# Antibody Fv variants against an HDOD domain-containing protein

Target, an HDOD domain-containing protein from Campylobacterales: MQEYLTNTINTFNEDSKINKIVYNIITVIKTTHDYESAINLIKQNNIKLEDIVSRSIRLPLADLIHLADLMILKKGNK

Starting Fv, with heavy (H:) and light (L:) chains each numbered sequentially: VH: QVQLQQSGAELVKPGASVKLSCKASGYTFISRAMQWVKQRPGQGLEWIGEIEPFKGTTNYNQKFKGKATLTVDTSSSTAYMQLSSLTSEDSAVYYCANLGVYFSYWGQGTTLTVSS VL: DVVMTQTPLSLPVSLGDQASISCRSSQSLVLGNGEIYLHWYLQKPGQSPKLLIYKVSNRASGVPDRFSGSGSGTDFTLKISRVEAEDLGVYFCSQLLNERWTFGGGTKLEIK

Predicted starting complex, target first:
């Protein structure tokens, strides 16, 4: 029982941290259309594309697809 | 190194149109919006608008709707601004720029002189 | 649109003096995520503008530490602790609230 509660609290805290970072990334895209800076923030914070997709209700679908395409391109250049 | 190379100075007559160009290199052209900025002597910087080159979507300052038309050619990594129905108030230096949260890259500017 | 008001319009100084430039916005620049996209640029004579300070207080690459920015809400300040000859030019603040860039009117830094 206590181990389950501890794990649930830790998961919630990690989700809150990821939410803050992802919303910053989305704001950079929406305000400047600067996908380079957004991708750098993703890399610096080890954000997964799935974390962005799950939180991207505020980002138009075309912008999300463009981000995903650019991340694939840059990963291939890694 | 990001470079924005703008077309040369223009001398045009009132009522004409002109198309200014901005060739980008040193970054993935479709990954950044291109902004255009006007600077008249003795006046500050005025943001004209931007074009997002992946979708071709434009966002104009209301003052420049009908005056400026922004386009891109992604195959040549070049942005364009057409200015129509020119008057002496359009005489200025025009910049293309990548304006971001963490950086800015500016072209060298194009001087437009509208003179009869 | 967000109006950016800079003061002074002209700032004559002696080399080695401290300079202070004010930028005031017509509305708060604090975004929902707590970020403030208030930037400072220097345009030296005959050159295009160059970024000095981004997000209120962060120096851009290669900018000397004698430049500092501060402020929040609607009131922002750029300080130069010891003015040097290469600091001459016009300083602009900028913001991009609502996906629209607006600039302050500029402050010309000049030697007495």
């Amino acid at each position: 029982m206590q181990e389950y509660l501890t794990n649930t609290i830790n998961t919630f805290n990690e989700d809150s941290k990821i939410n803050k970072i992802v919303y910053n990334i989305i704001t950079v895209i929406k305000t400047t259309h600067d996908y380079e800076s957004a991708i750098n923030l993703i890399k610096q914070n080890n954000i997964k594309l799935e974390d962005i997709v799950s939180r991207s209700i505020r980002l138009p679908l075309a912008d999300l697809i463009h981000l995903a395409d650019l991340m694939i391109l840059k990963k291939g250049n890694k | 190194q990001v470079q924005l190379q703008q077309s040369g100075a223009e001398l045009v007559k009132p009522g004409a149109s002109v198309k200014l160009s901005c060739k980008a290199s040193g970054y993935t052209f479709i990954s950044r919006a291109m902004q255009w900025v006007k600077q008249r002597p003795g006046q500050g910087l005025e943001w004209i608008g931007e074009i997002e080159p992946f979708k071709g979507t434009t966002n104009y300052n209301q003052k420049f709707k009908g005056k400026a038309t922004l386009t891109v050619d992604t195959s040549s990594s070049t942005a364009y601004m057409q200015l129509s129905s020119l008057t002496s108030e359009d005489s200025a230096v025009y910049y293309c720029a990548n304006l971001g949260v963490y950086f800015s890259y500016w072209g060298q500017g194009t001087t437009l002189t509208v003179s009869s | 649109d967000v109006v950016m008001t800079q003061t002074p319009l002209s700032l004559p100084v002696s080399l080695g003096d401290q300079a202070s430039i004010s930028c005031r916005s017509s509305q708060s620049l604090v975004l929902g995520n707590g970020e403030i996209y208030l930037h400072w640029y220097l345009q030296k004579p005959g050159q295009s503008p160059k970024l000095l300070i981004y997000k209120v207080s962060n120096r851009a690459s290669g900018v000397p530490d004698r430049f500092s920015g501060s402020g929040s809400g609607t009131d922002f300040t750029l300080k130069i602790s010891r003015v040097e000859a290469e600091d001459l030019g016009v300083y602009f603040c900028s913001q991009l609230l609502n996906e629209r860039w607006t600039f302050g009117g500029g402050t010309k830094l000049e030697i007495k």

All structures and outcomes here are computed, and none rests on a binding measurement.

## 1. H:E52M + H:L99I

H:Glu52 in CDR-H2 rests against target His33, and H:Leu99 in CDR-H3 grazes target Thr32. The pair is predicted to be tolerated, with no clear gain, and is not kept. Both new residues preserve these contacts, and H:Thr28 gains a hydrogen bond to target Lys74. The charge of H:Glu52 appears dispensable.

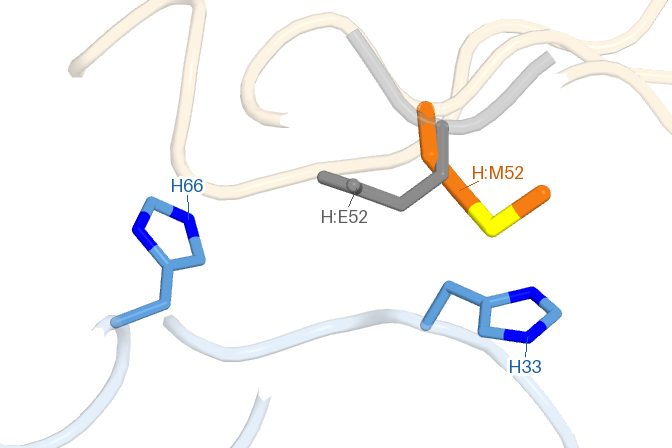
H:E52M beside target His33 and His66, with the old side chain gray, the new one orange and target residues blue. Dashes in these pictures mark polar contacts in a single prediction; the discussion ignores those that don't recur across predictions.

## 2. L:E99M

L:Glu99 in CDR-L3 lightly touches target Lys30, Thr31 and His33. Predicted binding is weaker with methionine, and no reliable pose emerges. A long hydrophobic side chain may suit this polar patch poorly.

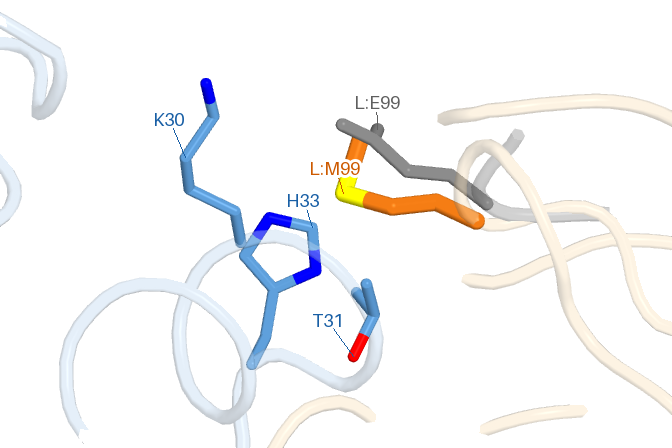
L:E99M overlaid on the earlier pose, with target Lys30, Thr31 and His33.

## 3. L:Y37R

L:Tyr37 in CDR-L1 lies against target Thr27 and Thr31. The variant ranks lower and cannot be placed with confidence. A flexible, charged arginine probably covers this helix surface less well than a flat ring.

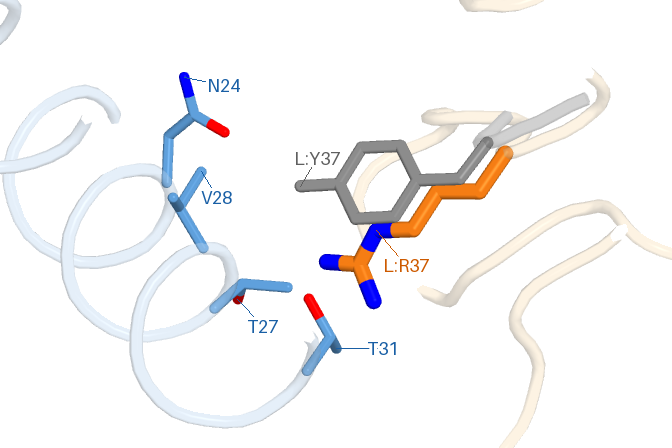
L:Y37R overlaid on the earlier pose, with target Asn24, Thr27, Val28 and Thr31.

## 4. L:E99G

This swap removes the L:Glu99 side chain, which skims target Lys30, Thr31 and His33. Predicted affinity increases, and the variant becomes the best design so far. Glycine retains only a faint contact with Thr31, so the benefit may come from reduced crowding or a freer loop backbone.

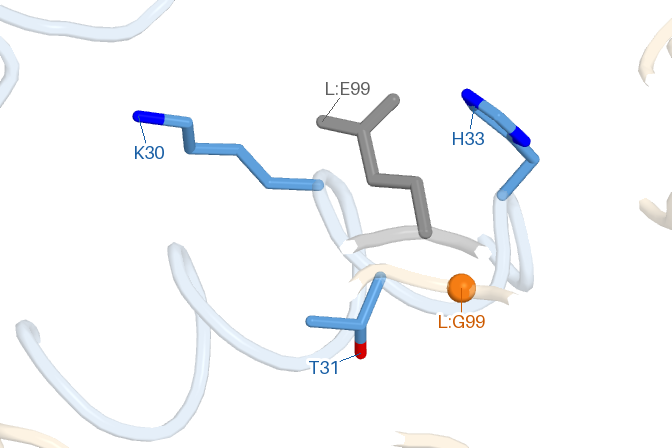
L:E99G with target Lys30, Thr31 and His33.

## 5. H:E52D

H:Glu52, which leans on target His33, is shortened by a methylene group. Predicted affinity is essentially unchanged, and glutamate stays. Aspartate scarcely reaches His33, suggesting that this packing contributes little.

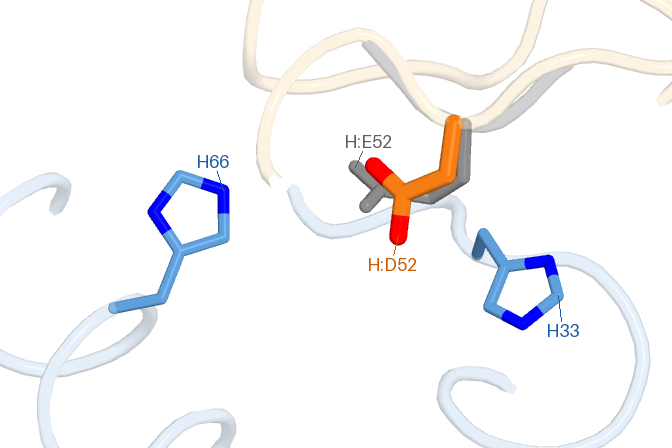
H:E52D with target His33 and His66.

## 6. H:K55N

H:Lys55 in CDR-H2 forms a salt bridge with target Asp63. The variant is predicted to bind much more weakly, and its pose is uncertain. Asparagine lacks both the charge and the reach of lysine, so loss of the bridge is the likely cause.

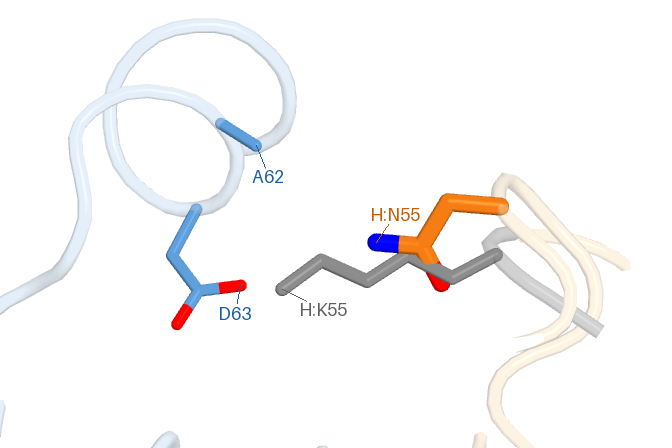
H:K55N with target Ala62 and Asp63.

## 7. H:A33H + L:G99A

H:Ala33 in CDR-H1 makes a backbone-to-backbone hydrogen bond with target His33, while L:Gly99 brushes target Thr31. Together the swaps are predicted to be severely damaging, leaving no dependable pose. Histidine may crowd the backbone pairing and alanine may undo the benefit of glycine, but their effects cannot be separated.

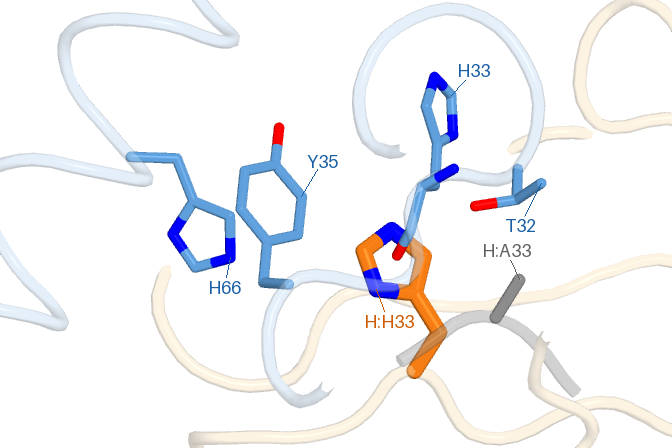
H:A33H with target Thr32, His33, Tyr35 and His66.

## 8. H:S31D

H:Ser31 in CDR-H1 pairs its backbone with that of target Tyr35, hydrogen-bonds to Glu36 and sits against Glu36 and Leu70. Predicted affinity decreases sharply, and the placement becomes unreliable. Aspartate would put a larger, negatively charged group in a snug site beside the acidic Glu36.

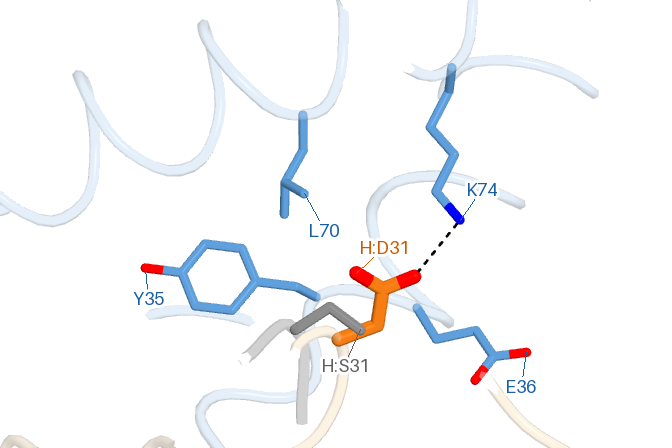
H:S31D with target Tyr35, Glu36, Leu70 and Lys74.

## 9. L:E35S

L:Glu35 in CDR-L1 makes only marginal contact with target Asn24. With serine the variant ranks far lower and has no well-defined pose. So slight a contact does not explain so large a loss.

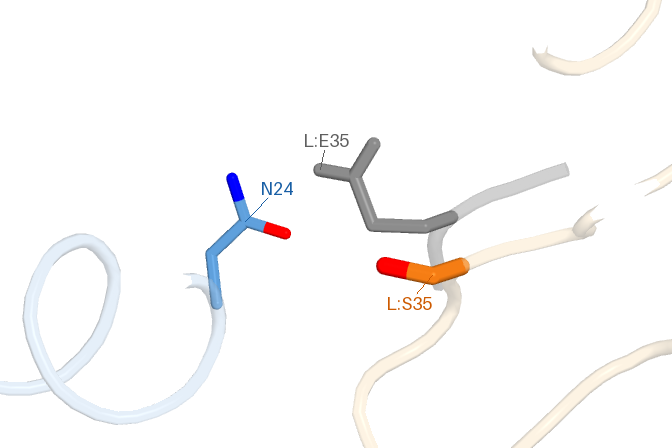
L:E35S with target Asn24.

## 10. H:S31T

This swap adds a methyl group to H:Ser31, which bonds to target Tyr35 and Glu36 and touches Leu70. Predicted binding is far weaker, with no trustworthy pose. Threonine is neutral and keeps the hydroxyl, so this result and the aspartate one together suggest a site with little room beyond serine.

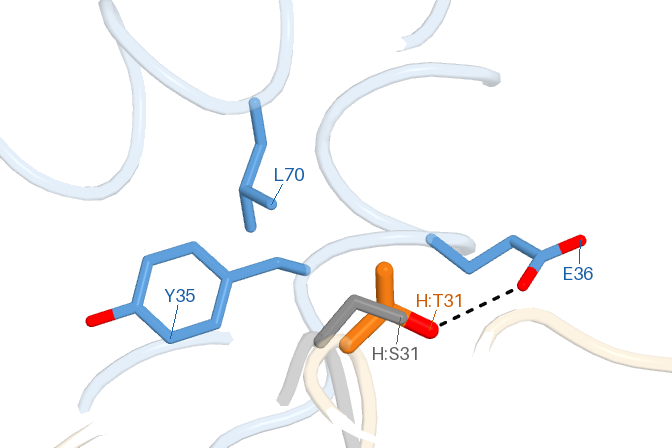
H:S31T with target Tyr35, Glu36 and Leu70.

## 11. L:G99Y

An aromatic ring replaces L:Gly99, which just reaches target Thr31. The variant is predicted to bind more weakly, so glycine stays. Tyrosine nevertheless hydrogen-bonds to the target Lys30 backbone and packs against Lys30, Thr31 and His33. L:Asn33 and L:Leu96 also gain packing on target Tyr23 and Thr32, respectively. These additions do not account for the decline, although every residue tried here is consistent with a preference for minimal bulk.

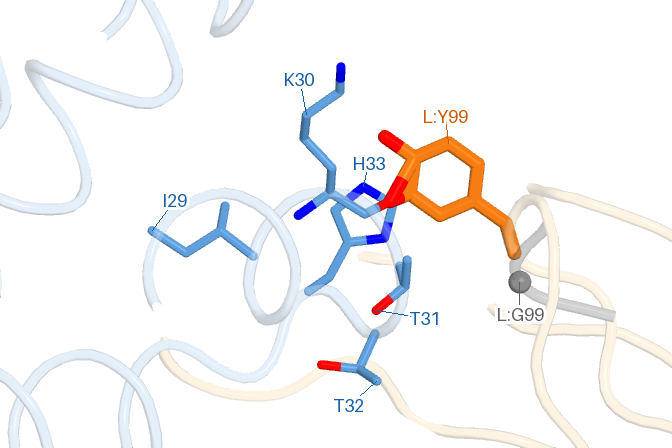
L:G99Y with target Lys30, Thr31, Thr32 and His33.

## 12. H:Y102D

H:Tyr102 in CDR-H3 hydrogen-bonds to target Asn24 and lies against Ser37 and Leu41. The swap is predicted to be highly damaging, and the pose is unresolved. Aspartate is probably too short to span these residues, and its charge is a poor match for leucine.

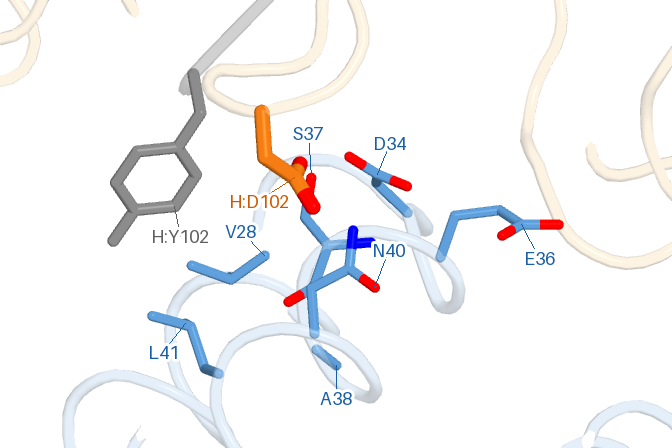
H:Y102D overlaid on the earlier pose, with target Val28, Asp34, Ser37 and Leu41.

## 13. H:R32N

H:Arg32 in CDR-H1 forms a salt bridge with target Asp34 and rests on Glu36. Predicted affinity decreases. Asparagine touches both acids and hydrogen-bonds to Asp34 and the Glu36 backbone. Elsewhere, H:Thr28 bonds to target Lys74, H:Glu52 bonds to target His33, and L:Leu96 packs against target Thr32. These gains apparently cannot replace a positive charge at this acidic patch.

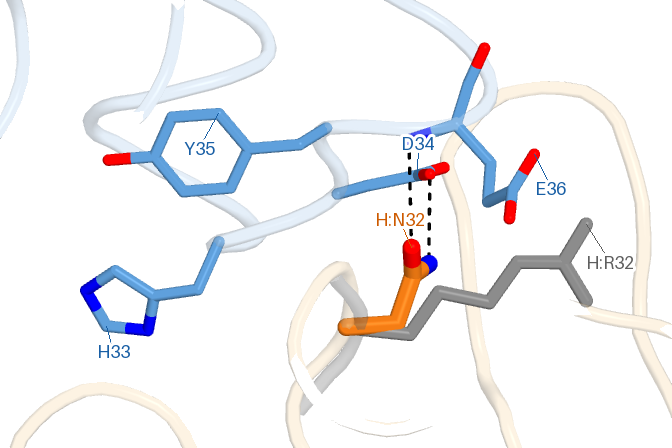
H:R32N with target His33, Asp34, Tyr35 and Glu36.

## 14. H:E52H

An imidazole ring is introduced at H:Glu52, which contacts target His33. The variant ranks much lower and yields no convincing pose. Because aspartate is tolerated, as is methionine alongside H:L99I, the rigid ring is a likelier cause than the lost charge.

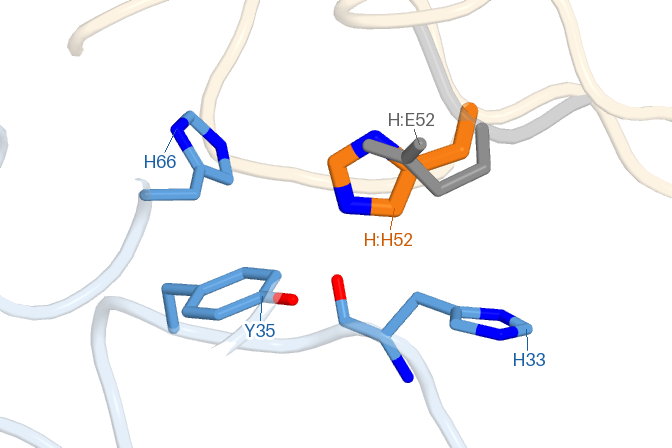
H:E52H overlaid on the earlier pose, with target His33, Tyr35 and His66.

## 15. H:T28K + H:A33P

In CDR-H1, H:Thr28 grazes target Glu36, Leu70 and Leu73, and H:Ala33 pairs with the target His33 backbone. Predicted binding is much weaker, and the complex cannot be modelled reliably. Proline has no amide hydrogen and constrains the loop, so it could break the pairing, but the lysine may also contribute.

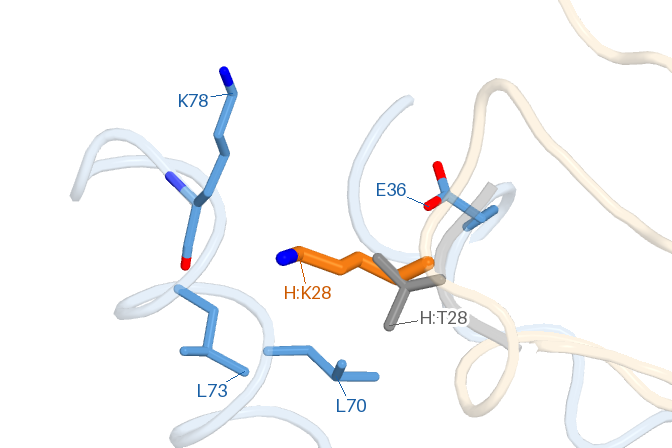
H:T28K with target Glu36, Leu70, Leu73 and Lys78.

## 16. H:F103N

H:Phe103 in CDR-H3 presses against target Asp34. The swap is predicted to be advantageous and joins L:E99G in the best design so far. Asparagine only lightly touches Asp34 and Ser37, while H:Arg32 now packs against Asp34. Removing a hydrophobic ring from beside this carboxylate may favor the salt bridge, enough to offset a new approach of H:Glu52 to the like-charged target Asp63.

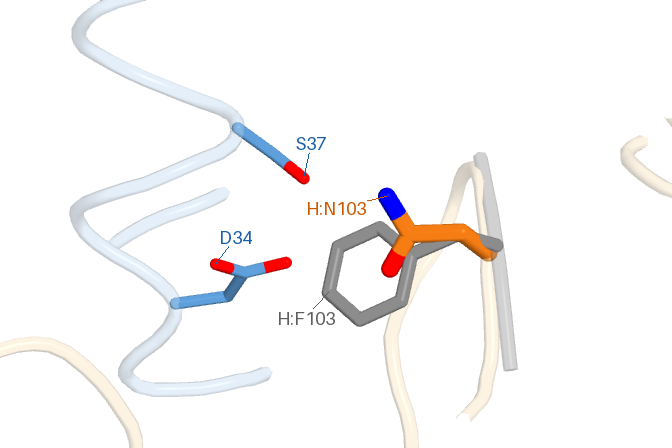
H:F103N with target Asp34 and Ser37.

## 17. H:Y27K + L:E35D

H:Tyr27 in CDR-H1 skims target Glu36, and L:Glu35 now rests against target Asn24. The variant ranks lower and is set aside. Lysine finds no stable contact, and aspartate hardly reaches Asn24. H:Thr28 gains packing on Glu36 and H:Glu52 leaves the vicinity of target Asp63, but H:Ile30 loses its hydrogen bond and packing with target His66. CDR-H1 may have shifted, though neither swap can be singled out.

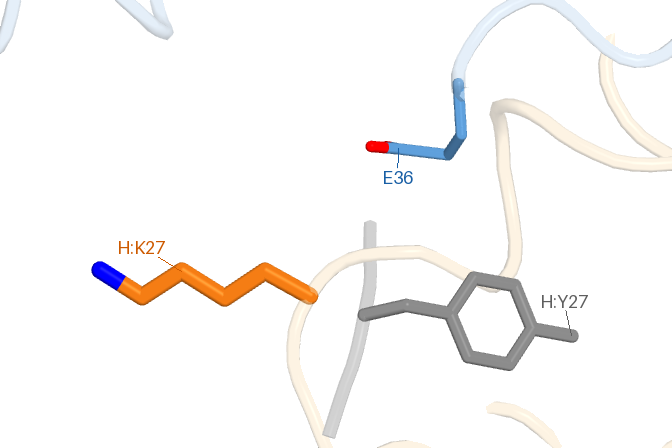
H:Y27K with target Glu36.

## 18. H:I30T + H:A33G

H:Ile30 in CDR-H1 hydrogen-bonds through its backbone to target His66 and packs against His66 and Leu70, while H:Ala33 pairs with the target His33 backbone. The variant is predicted to bind more tightly, and both swaps are kept. Both backbone bonds survive, although the isoleucine packing disappears. H:Glu50 gains packing on His33, H:Arg32 loses its packing on target Asp34, and H:Glu52 is no longer close to target Asp63. Smaller side chains may let the loop settle better, but the credit belongs to the pair.

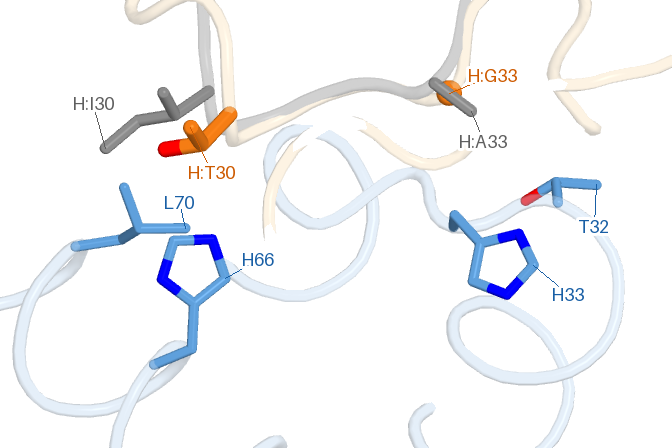
H:I30T + H:A33G with target Thr32, His33, His66 and Leu70.

## Final design and what the target favors

The best design overall carries H:I30T + H:A33G + H:F103N + L:E99G: VH: QVQLQQSGAELVKPGASVKLSCKASGYTFTSRGMQWVKQRPGQGLEWIGEIEPFKGTTNYNQKFKGKATLTVDTSSSTAYMQLSSLTSEDSAVYYCANLGVYNSYWGQGTTLTVSS VL: DVVMTQTPLSLPVSLGDQASISCRSSQSLVLGNGEIYLHWYLQKPGQSPKLLIYKVSNRASGVPDRFSGSGSGTDFTLKISRVEAEDLGVYFCSQLLNGRWTFGGGTKLEIK

Its predicted binding is far stronger than that of the starting Fv, and its interface is modelled with moderate confidence.

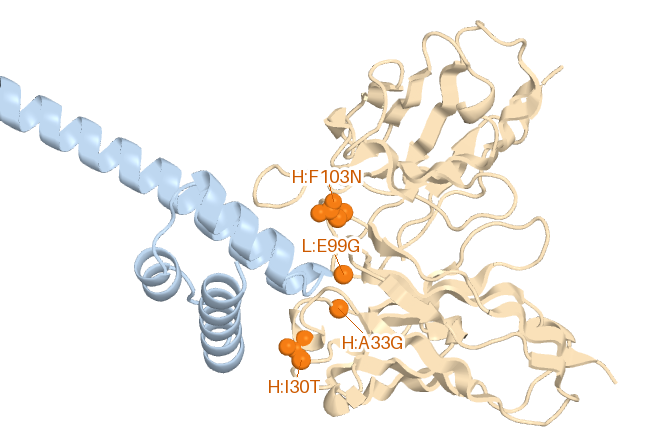
The final complex, with the target pale blue, the binder pale orange and side chains that differ from the start as orange spheres.

The predictions favor a compact CDR-H1 whose backbone bonds to the target: H:Thr30 to His66, H:Ser31 to Tyr35 and H:Gly33 to His33. H:Ser31, which also bonds to target Glu36, is best left as serine. Long, positive side chains are preferred opposite the target's acids, with H:Arg32 at Asp34 and H:Lys55 at Asp63.

Tyrosines are favored on the helical surface, where H:Tyr102 covers target Leu41, L:Tyr37 covers target Thr27, and both bond to target Asn24. H:Glu50 and H:Phe54 add contacts with target His33 and His66, respectively, but were not varied. Of the residues tried, glycine ranks highest at L:99, and asparagine outranks phenylalanine at H:103.

The predictions argue against neutralizing either salt bridge, enlarging H:Ser31, placing histidine at H:52, shortening L:Glu35 or exchanging either tyrosine for a charged residue. Histidine and proline at H:33 are also suspect, although each appears only alongside another swap. Extra contacts alone do not improve predicted binding here, and every retained swap makes a side chain smaller.